Q: A tryptophan lies among the helices at this site, with phenylalanines and a tyrosine for company. What protein is it, and what is the binder?

A: The target is the excreted virulence factor EspC from Actinoplanes, and the binder is a 64-residue minibinder with two helices. All structures and binding outcomes here come from computation, not measurement.

Q: The target sequence is: MAHDDGIVALDVYHLWVAGSKLLPGVADQFRAARDELTRSAGYDEVFRRSPSIGGTFHGPAHAGWTRFREAMIDALNDSETNMTAAADALCLAARELENTDVMNGRSIEDFTGDGSGGQY

The starting binder, our first template, is: SKAIRLIKKLIRDSKAMMAPTAEEDREMSGTGNEPILRLLKALYRRLKRIYKALKEILKIVEAA

The predicted pose of the binder on its target:
């Protein structure tokens, strides 16, 4: 008839953890990387050496660094936003599954001590 | 899967930036690019941790 709903209920709990803890942690990691790169604007001054000698003294890495930095900051901003939105979506999905017969009337909180679904 | 492809690209870009930066630093007496190389290495490591975390999260979602 119904599957063993202990396994299904545990999967809903794991979705909740992914949306409430794991993805927000990933979003924080993207933000921290973005912030570190944003602070690196002063590192452009290290690339710039005196132009007193004719021509640019910077090698090709300086031009590549500037493009890389700007592109990476944009991607990290996007990624942080996307992880936050995904986190919210997973929490909502877990709550919707909790509100259906997938949980057989149990709640996400039932897994804190009620572990009656501990199937051997 | 879109996020996994993006993070893979970010990891590759970070690693690819390291070699030109290290070559320029060596050619220019080894002091101008050290903070950038340190930042690139830290970014590369952080992105790899993110990739691993995202793969684990994806397994959770697919199992549900």
């Amino acid at each position: 008839m119904a599957h063993d709903d202990g396994i299904v209920a545990l999967d809903v709990y794991h979705l909740w953890v992914a949306g409430s803890k794991l993805l927000p942690g990933v979003a924080d990691q993207f933000r921290a990387a973005r912030d570190e790169l944003t602070r690196s604007a002063g590192y452009d001054e290290v690339f710039r050496r005196s132009p007193s000698i004719g021509g640019t003294f910077h090698g090709p890495a300086h031009a590549g660094w500037t493009r890389f930095r700007e592109a990476m900051i944009d991607a990290l901003n996007d990624s942080e936003t996307n992880m936050t939105a995904a986190a919210d979506a997973l929490c909502l999905a877990a709550r919707e599954l909790e509100n259906t017969d997938v949980m057989n009337g149990r709640s996400i909180e039932d897994f804190t001590g009620d572990g009656s679904g501990g199937q051997y | 899967s879109k996020a996994i492809r993006l993070i893979k690209k970010l990891i590759r870009d970070s690693k690819a930036m390291m070699a030109p930066t290290a070559e320029e630093d060596r050619e220019m007496s080894g002091t101008g690019n050290e903070p950038i190389l340190r930042l690139l290495k830290a970014l590369y490591r952080r992105l790899k941790r993110i990739y691993k975390a995202l793969k684990e999260i994806l397994k959770i979602v697919e199992a549900a």

Would glutamate in place of the binder's Met17 strengthen the predicted grip?

A: Yes, greatly, and this mutant becomes the template. Met17, on the first helix, only grazes the target's Phe68, whereas glutamate lies against Met72 and Ala75. The binder's Leu6, Glu24 and Thr31 gain contacts with target Ala85, Trp65 and Phe47, while its Leu43 loses Met72. The benefit may come from this wider resettling.

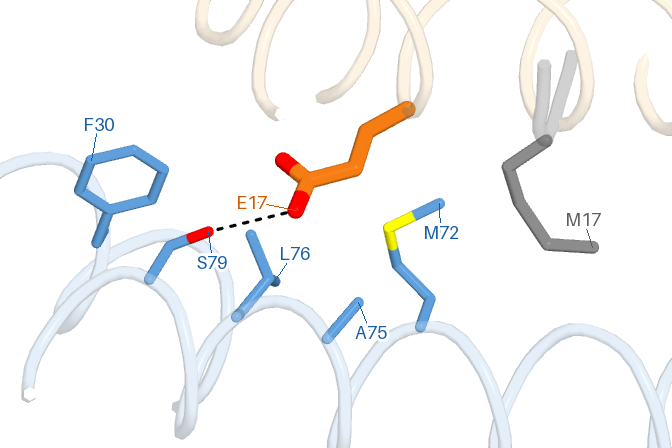
Glutamate in place of Met17 near target Met72 and Ala75, with the old side chain gray, the new one orange and target residues blue. In every panel, a dashed line is a polar contact in that particular model; a bond that most other predictions lack is treated as absent in the text.

Q: Would phenylalanine in place of the binder's Leu10 be expected to raise or lower binding?

A: Lower it sharply, most likely. Leucine rests on the target's Ser79, Asn82 and Met83, but the mutant has no reliable predicted placement. The ring may be too bulky here.

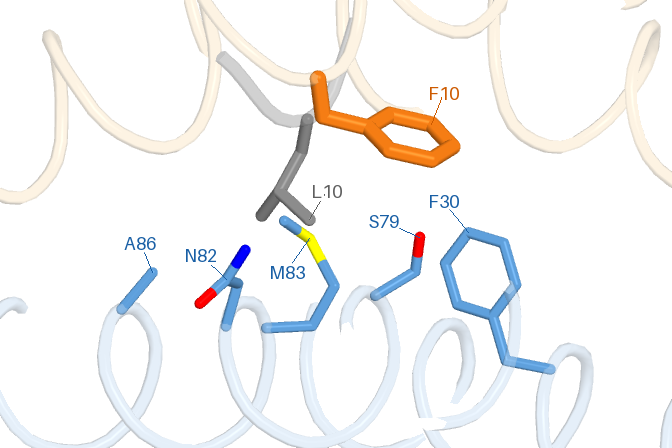
Phenylalanine in place of Leu10, with target Ser79, Asn82 and Met83.

Q: Up, down or flat: how does glycine in place of the binder's Asn33 affect predicted binding?

A: Far down. This loop asparagine hydrogen-bonds to the backbone of target Tyr43 and touches Val46. Glycine merely brushes Val46, and the binder's Thr31 loses Phe47. Removing the side chain probably leaves the loop less anchored.

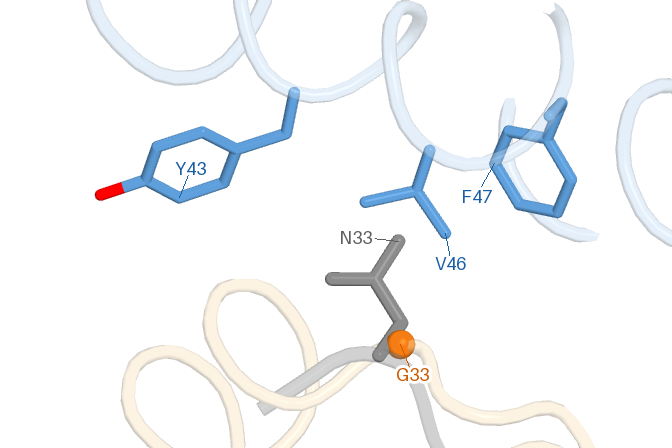
Glycine in place of Asn33, with target Tyr43, Val46 and Phe47.

Q: Would lysine in place of the binder's Leu47 tighten the modelled grip?

A: No, it weakens it greatly. Leu47, on the second helix, hardly reaches target Leu76, and lysine makes no lasting contact. The first helix rearranges its contacts: the binder's Met18 and Met28 gain some, while Glu17, Thr21 and Glu24 lose some. Perhaps leucine supports the binder's own core, where a charge would be costly.

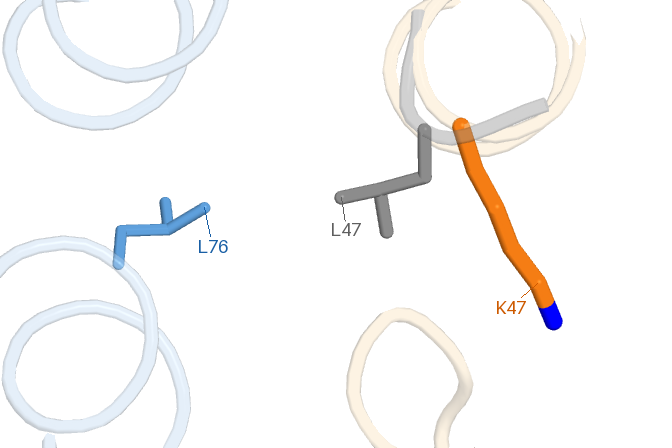
Lysine in place of Leu47, with target Leu76.

Q: Should phenylalanine in place of the binder's Ser14 raise or lower predicted binding?

A: Lower it, by a lot. Serine has no consistent target contact, and with phenylalanine the complex cannot be placed with confidence. There may be too little room for a ring.

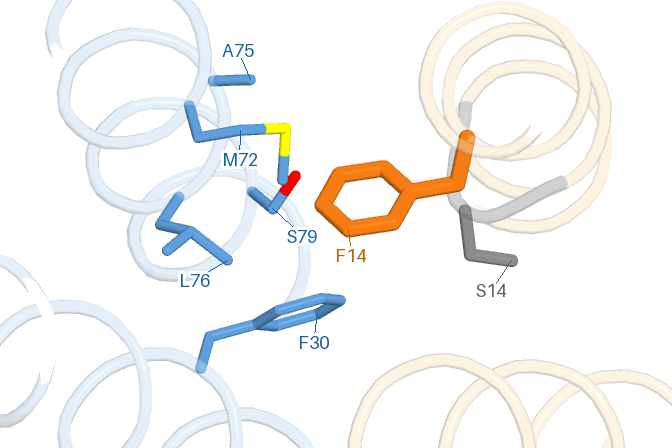
Phenylalanine in place of Ser14, with target Phe30, Met72 and Leu76.

Q: Up, down or flat in the prediction for leucine in place of the binder's Ile50?

A: Steeply down. Isoleucine meets the target's Val26, Gln29 and Phe30, and leucine misses Val26. The binder's Leu54 gains Phe30, but its loop loses the Thr31 contact and the Asn33 hydrogen bond. The two side chains are the same size, so branching may matter.

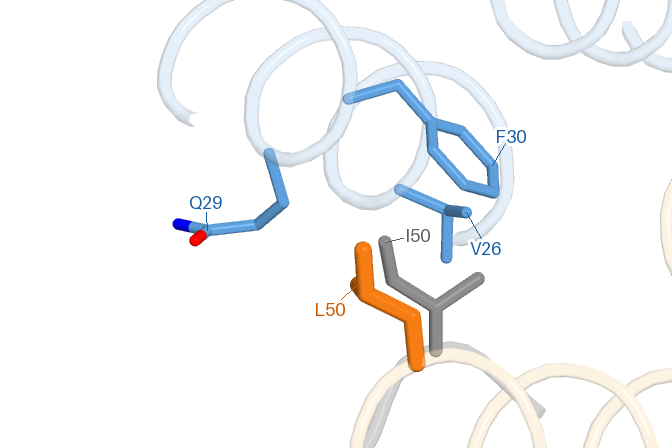
Leucine in place of Ile50, with target Val26, Gln29 and Phe30.

Q: Would aspartate in place of the binder's Leu6 strengthen the computed grip?

A: No, it weakens it. Leucine covers target Ala85 and Ala86, while aspartate only skims Ala86. The binder's Asp13 no longer sits near the like charge of target Asp78, but that apparently cannot offset losing a nonpolar contact.

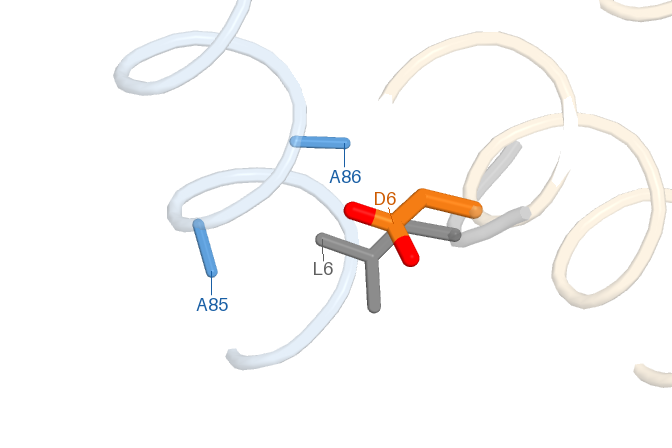
Aspartate in place of Leu6, with target Ala85 and Ala86.

Q: Is lysine in place of the binder's Arg49 expected to raise or lower binding?

A: Neither, so the template stays. Both positive side chains just brush target Gln29. The binder's Thr31 contact and Asn33 hydrogen bond vanish here too, so their loss alone probably does not explain the earlier drops.

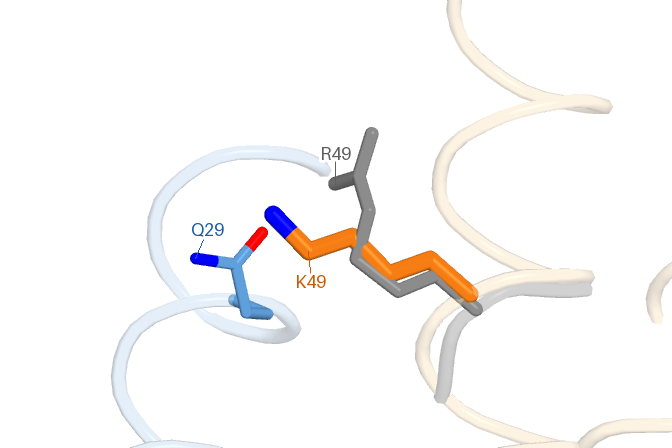
Lysine in place of Arg49, with target Gln29.

Q: Up, down or flat for predicted binding with methionine in place of the binder's Glu24?

A: Up, and the mutation is carried forward. Glutamate lies on the target's Trp65 and Phe68 and hydrogen-bonds to the Trp65 backbone. Methionine gives up that bond but keeps both contacts. A flexible nonpolar chain plausibly suits these rings better than a charge does.

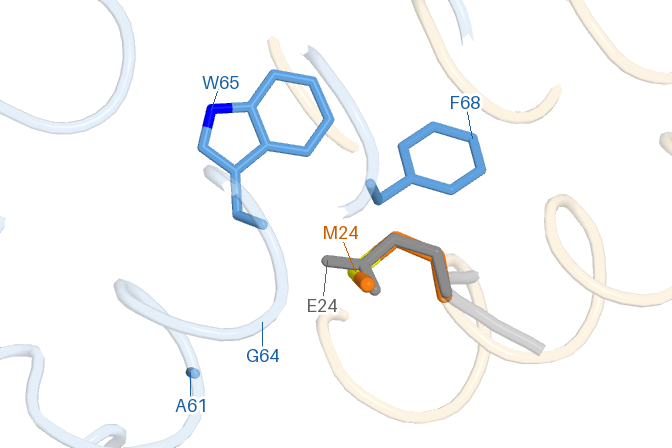
Methionine in place of Glu24, with target Trp65 and Phe68.

Q: Would valine in place of the binder's Ala64 strengthen the modelled grip?

A: No, binding stays roughly where it was, and alanine remains. At the binder's very end, either residue touches target Asp11 and Leu15, so the extra bulk finds no new partner.

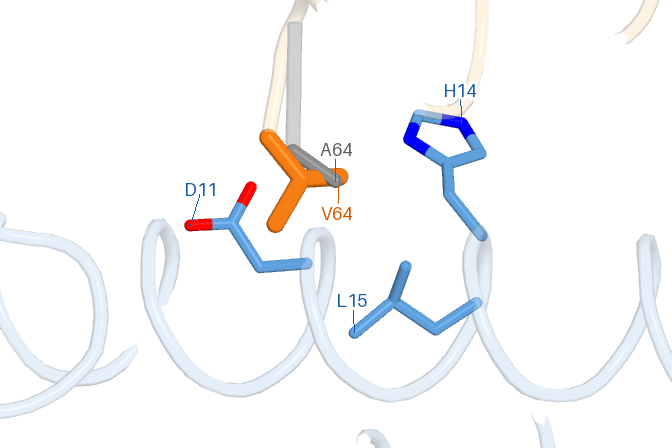
Valine in place of Ala64, with target Asp11 and Leu15.

Q: Would threonine in place of the binder's Leu10 be expected to raise or lower binding?

A: Raise it, most likely, making this the new template. Threonine keeps target Met83 and trades Ser79 and Asn82 for Phe30. The binder's Lys9 gains a salt bridge to target Asp78, and its Ala3 shifts from Ala89 to Ala86. Meanwhile its Ile50 loses Val26 and its Val61 loses Leu15. A smaller residue may let the helix seat better, consistent with the phenylalanine result.

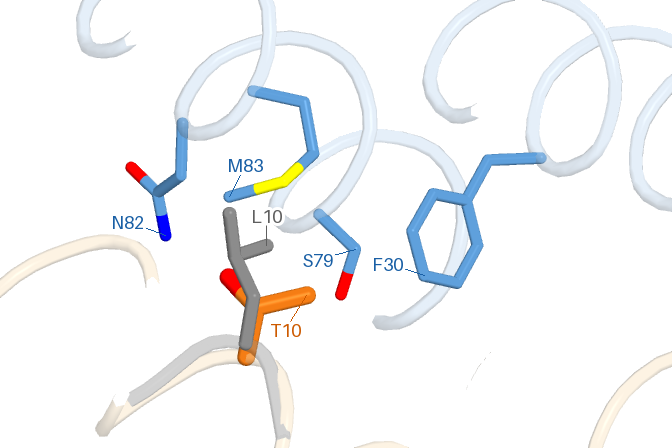
Threonine in place of Leu10, with target Phe30 and Met83.

Q: Up, down or flat: what is predicted for proline in place of the binder's Leu54?

A: Down. Leucine spans the target's Val26 and Met83, and proline keeps only Val26. The binder's Ile7, Ser14 and Glu17 pick up contacts, but proline cannot donate a backbone hydrogen bond and probably strains the second helix.

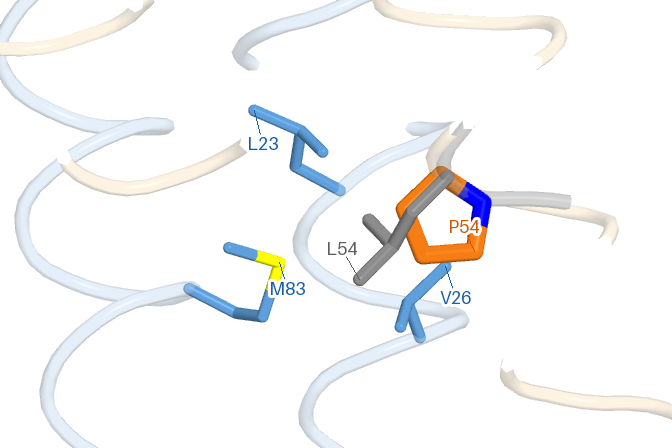
Proline in place of Leu54, with target Val26 and Met83.

Q: Would asparagine in place of the binder's Ala64 firm up the predicted grip?

A: No, it is about unchanged, and the mutation is not kept. The polar amide meets the same target residues as alanine, Asp11 and Leu15.

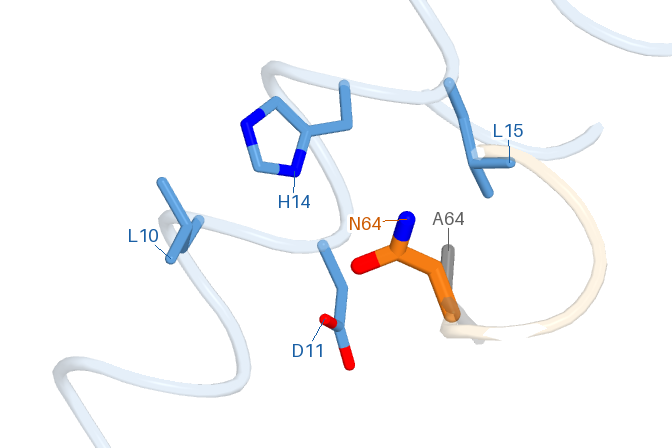
Asparagine in place of Ala64, with target Asp11 and Leu15.

Q: Should glutamine in place of the binder's Glu17 raise or lower computed binding?

A: Neither, so glutamate stays. Both rest on target Met72, which suggests that the negative charge is not what makes this position work.

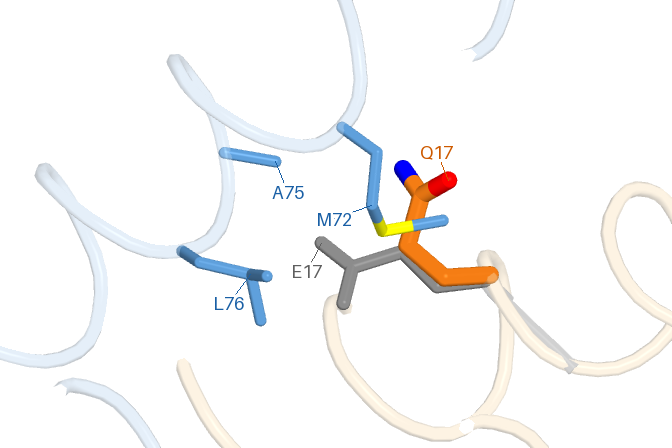
Glutamine in place of Glu17, with target Met72.

Q: Up, down or flat in the prediction for valine in place of the binder's Leu40?

A: Flat, and leucine is retained. The shorter valine keeps target Trp65 but loses Phe68, and the binder's Met24 loses Gly64. The contacts do not explain why this costs so little.

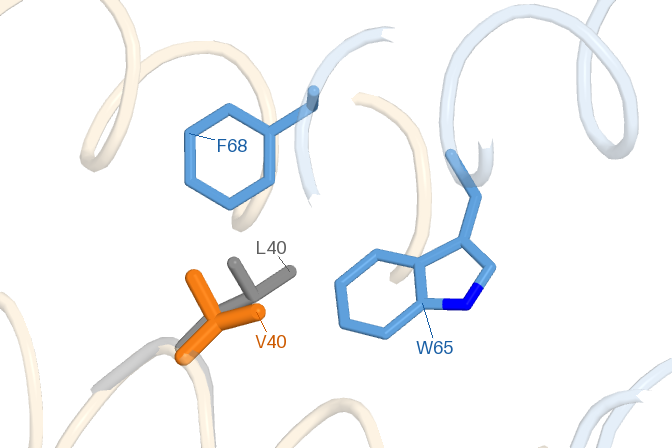
Valine in place of Leu40, with target Trp65 and Phe68.

Q: Would isoleucine in place of the binder's Ala64 strengthen the modelled grip?

A: No, binding holds about level. Like alanine, isoleucine touches target Asp11 and Leu15, so this end seems indifferent to added size.

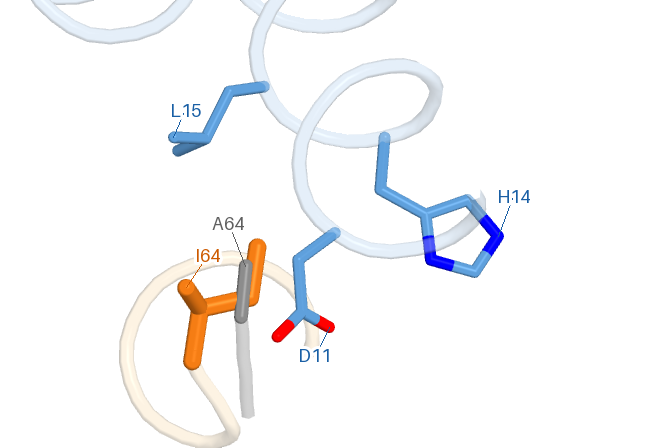
Isoleucine in place of Ala64, with target Asp11 and Leu15.

Q: Which design comes out best overall?

A: The one with threonine in place of Leu10, glutamate in place of Met17 and methionine in place of Glu24. Its predicted binding is far better than the starting binder's, and its interface is modelled with confidence.

Its sequence is: SKAIRLIKKTIRDSKAEMAPTAEMDREMSGTGNEPILRLLKALYRRLKRIYKALKEILKIVEAA

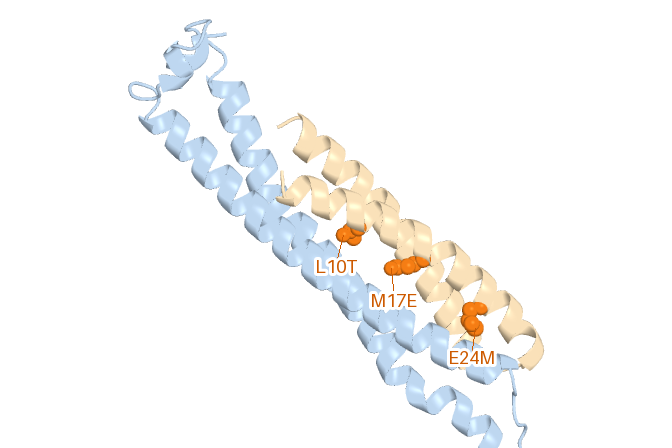
The whole final complex, with the target pale blue, the binder pale orange and the side chains that differ from the start as orange spheres.

Q: What does this target want from a binder?

A: The predictions favor nonpolar side chains along both helices. The binder's Met24, Met28, Ile36, Leu39, Leu40 and Leu43 cover the aromatic patch of target Tyr43, Trp65 and Phe68. Its Ile50, Leu54 and Ile57 follow the target helix from Phe30 to Leu22, and its Leu6 covers Ala85 and Ala86.

On the binder, they also favor a small residue such as threonine at 10, glutamate or glutamine at 17, and asparagine at 33. Its Lys9 and Arg46 add polar links to target Asp78 and Gln29. Position 64 accepts varied side chains, 49 accepts lysine and 40 accepts valine.

The predictions argue against phenylalanine at binder positions 10 and 14, aspartate at 6, lysine at 47, glycine at 33, proline at 54 and even leucine at 50.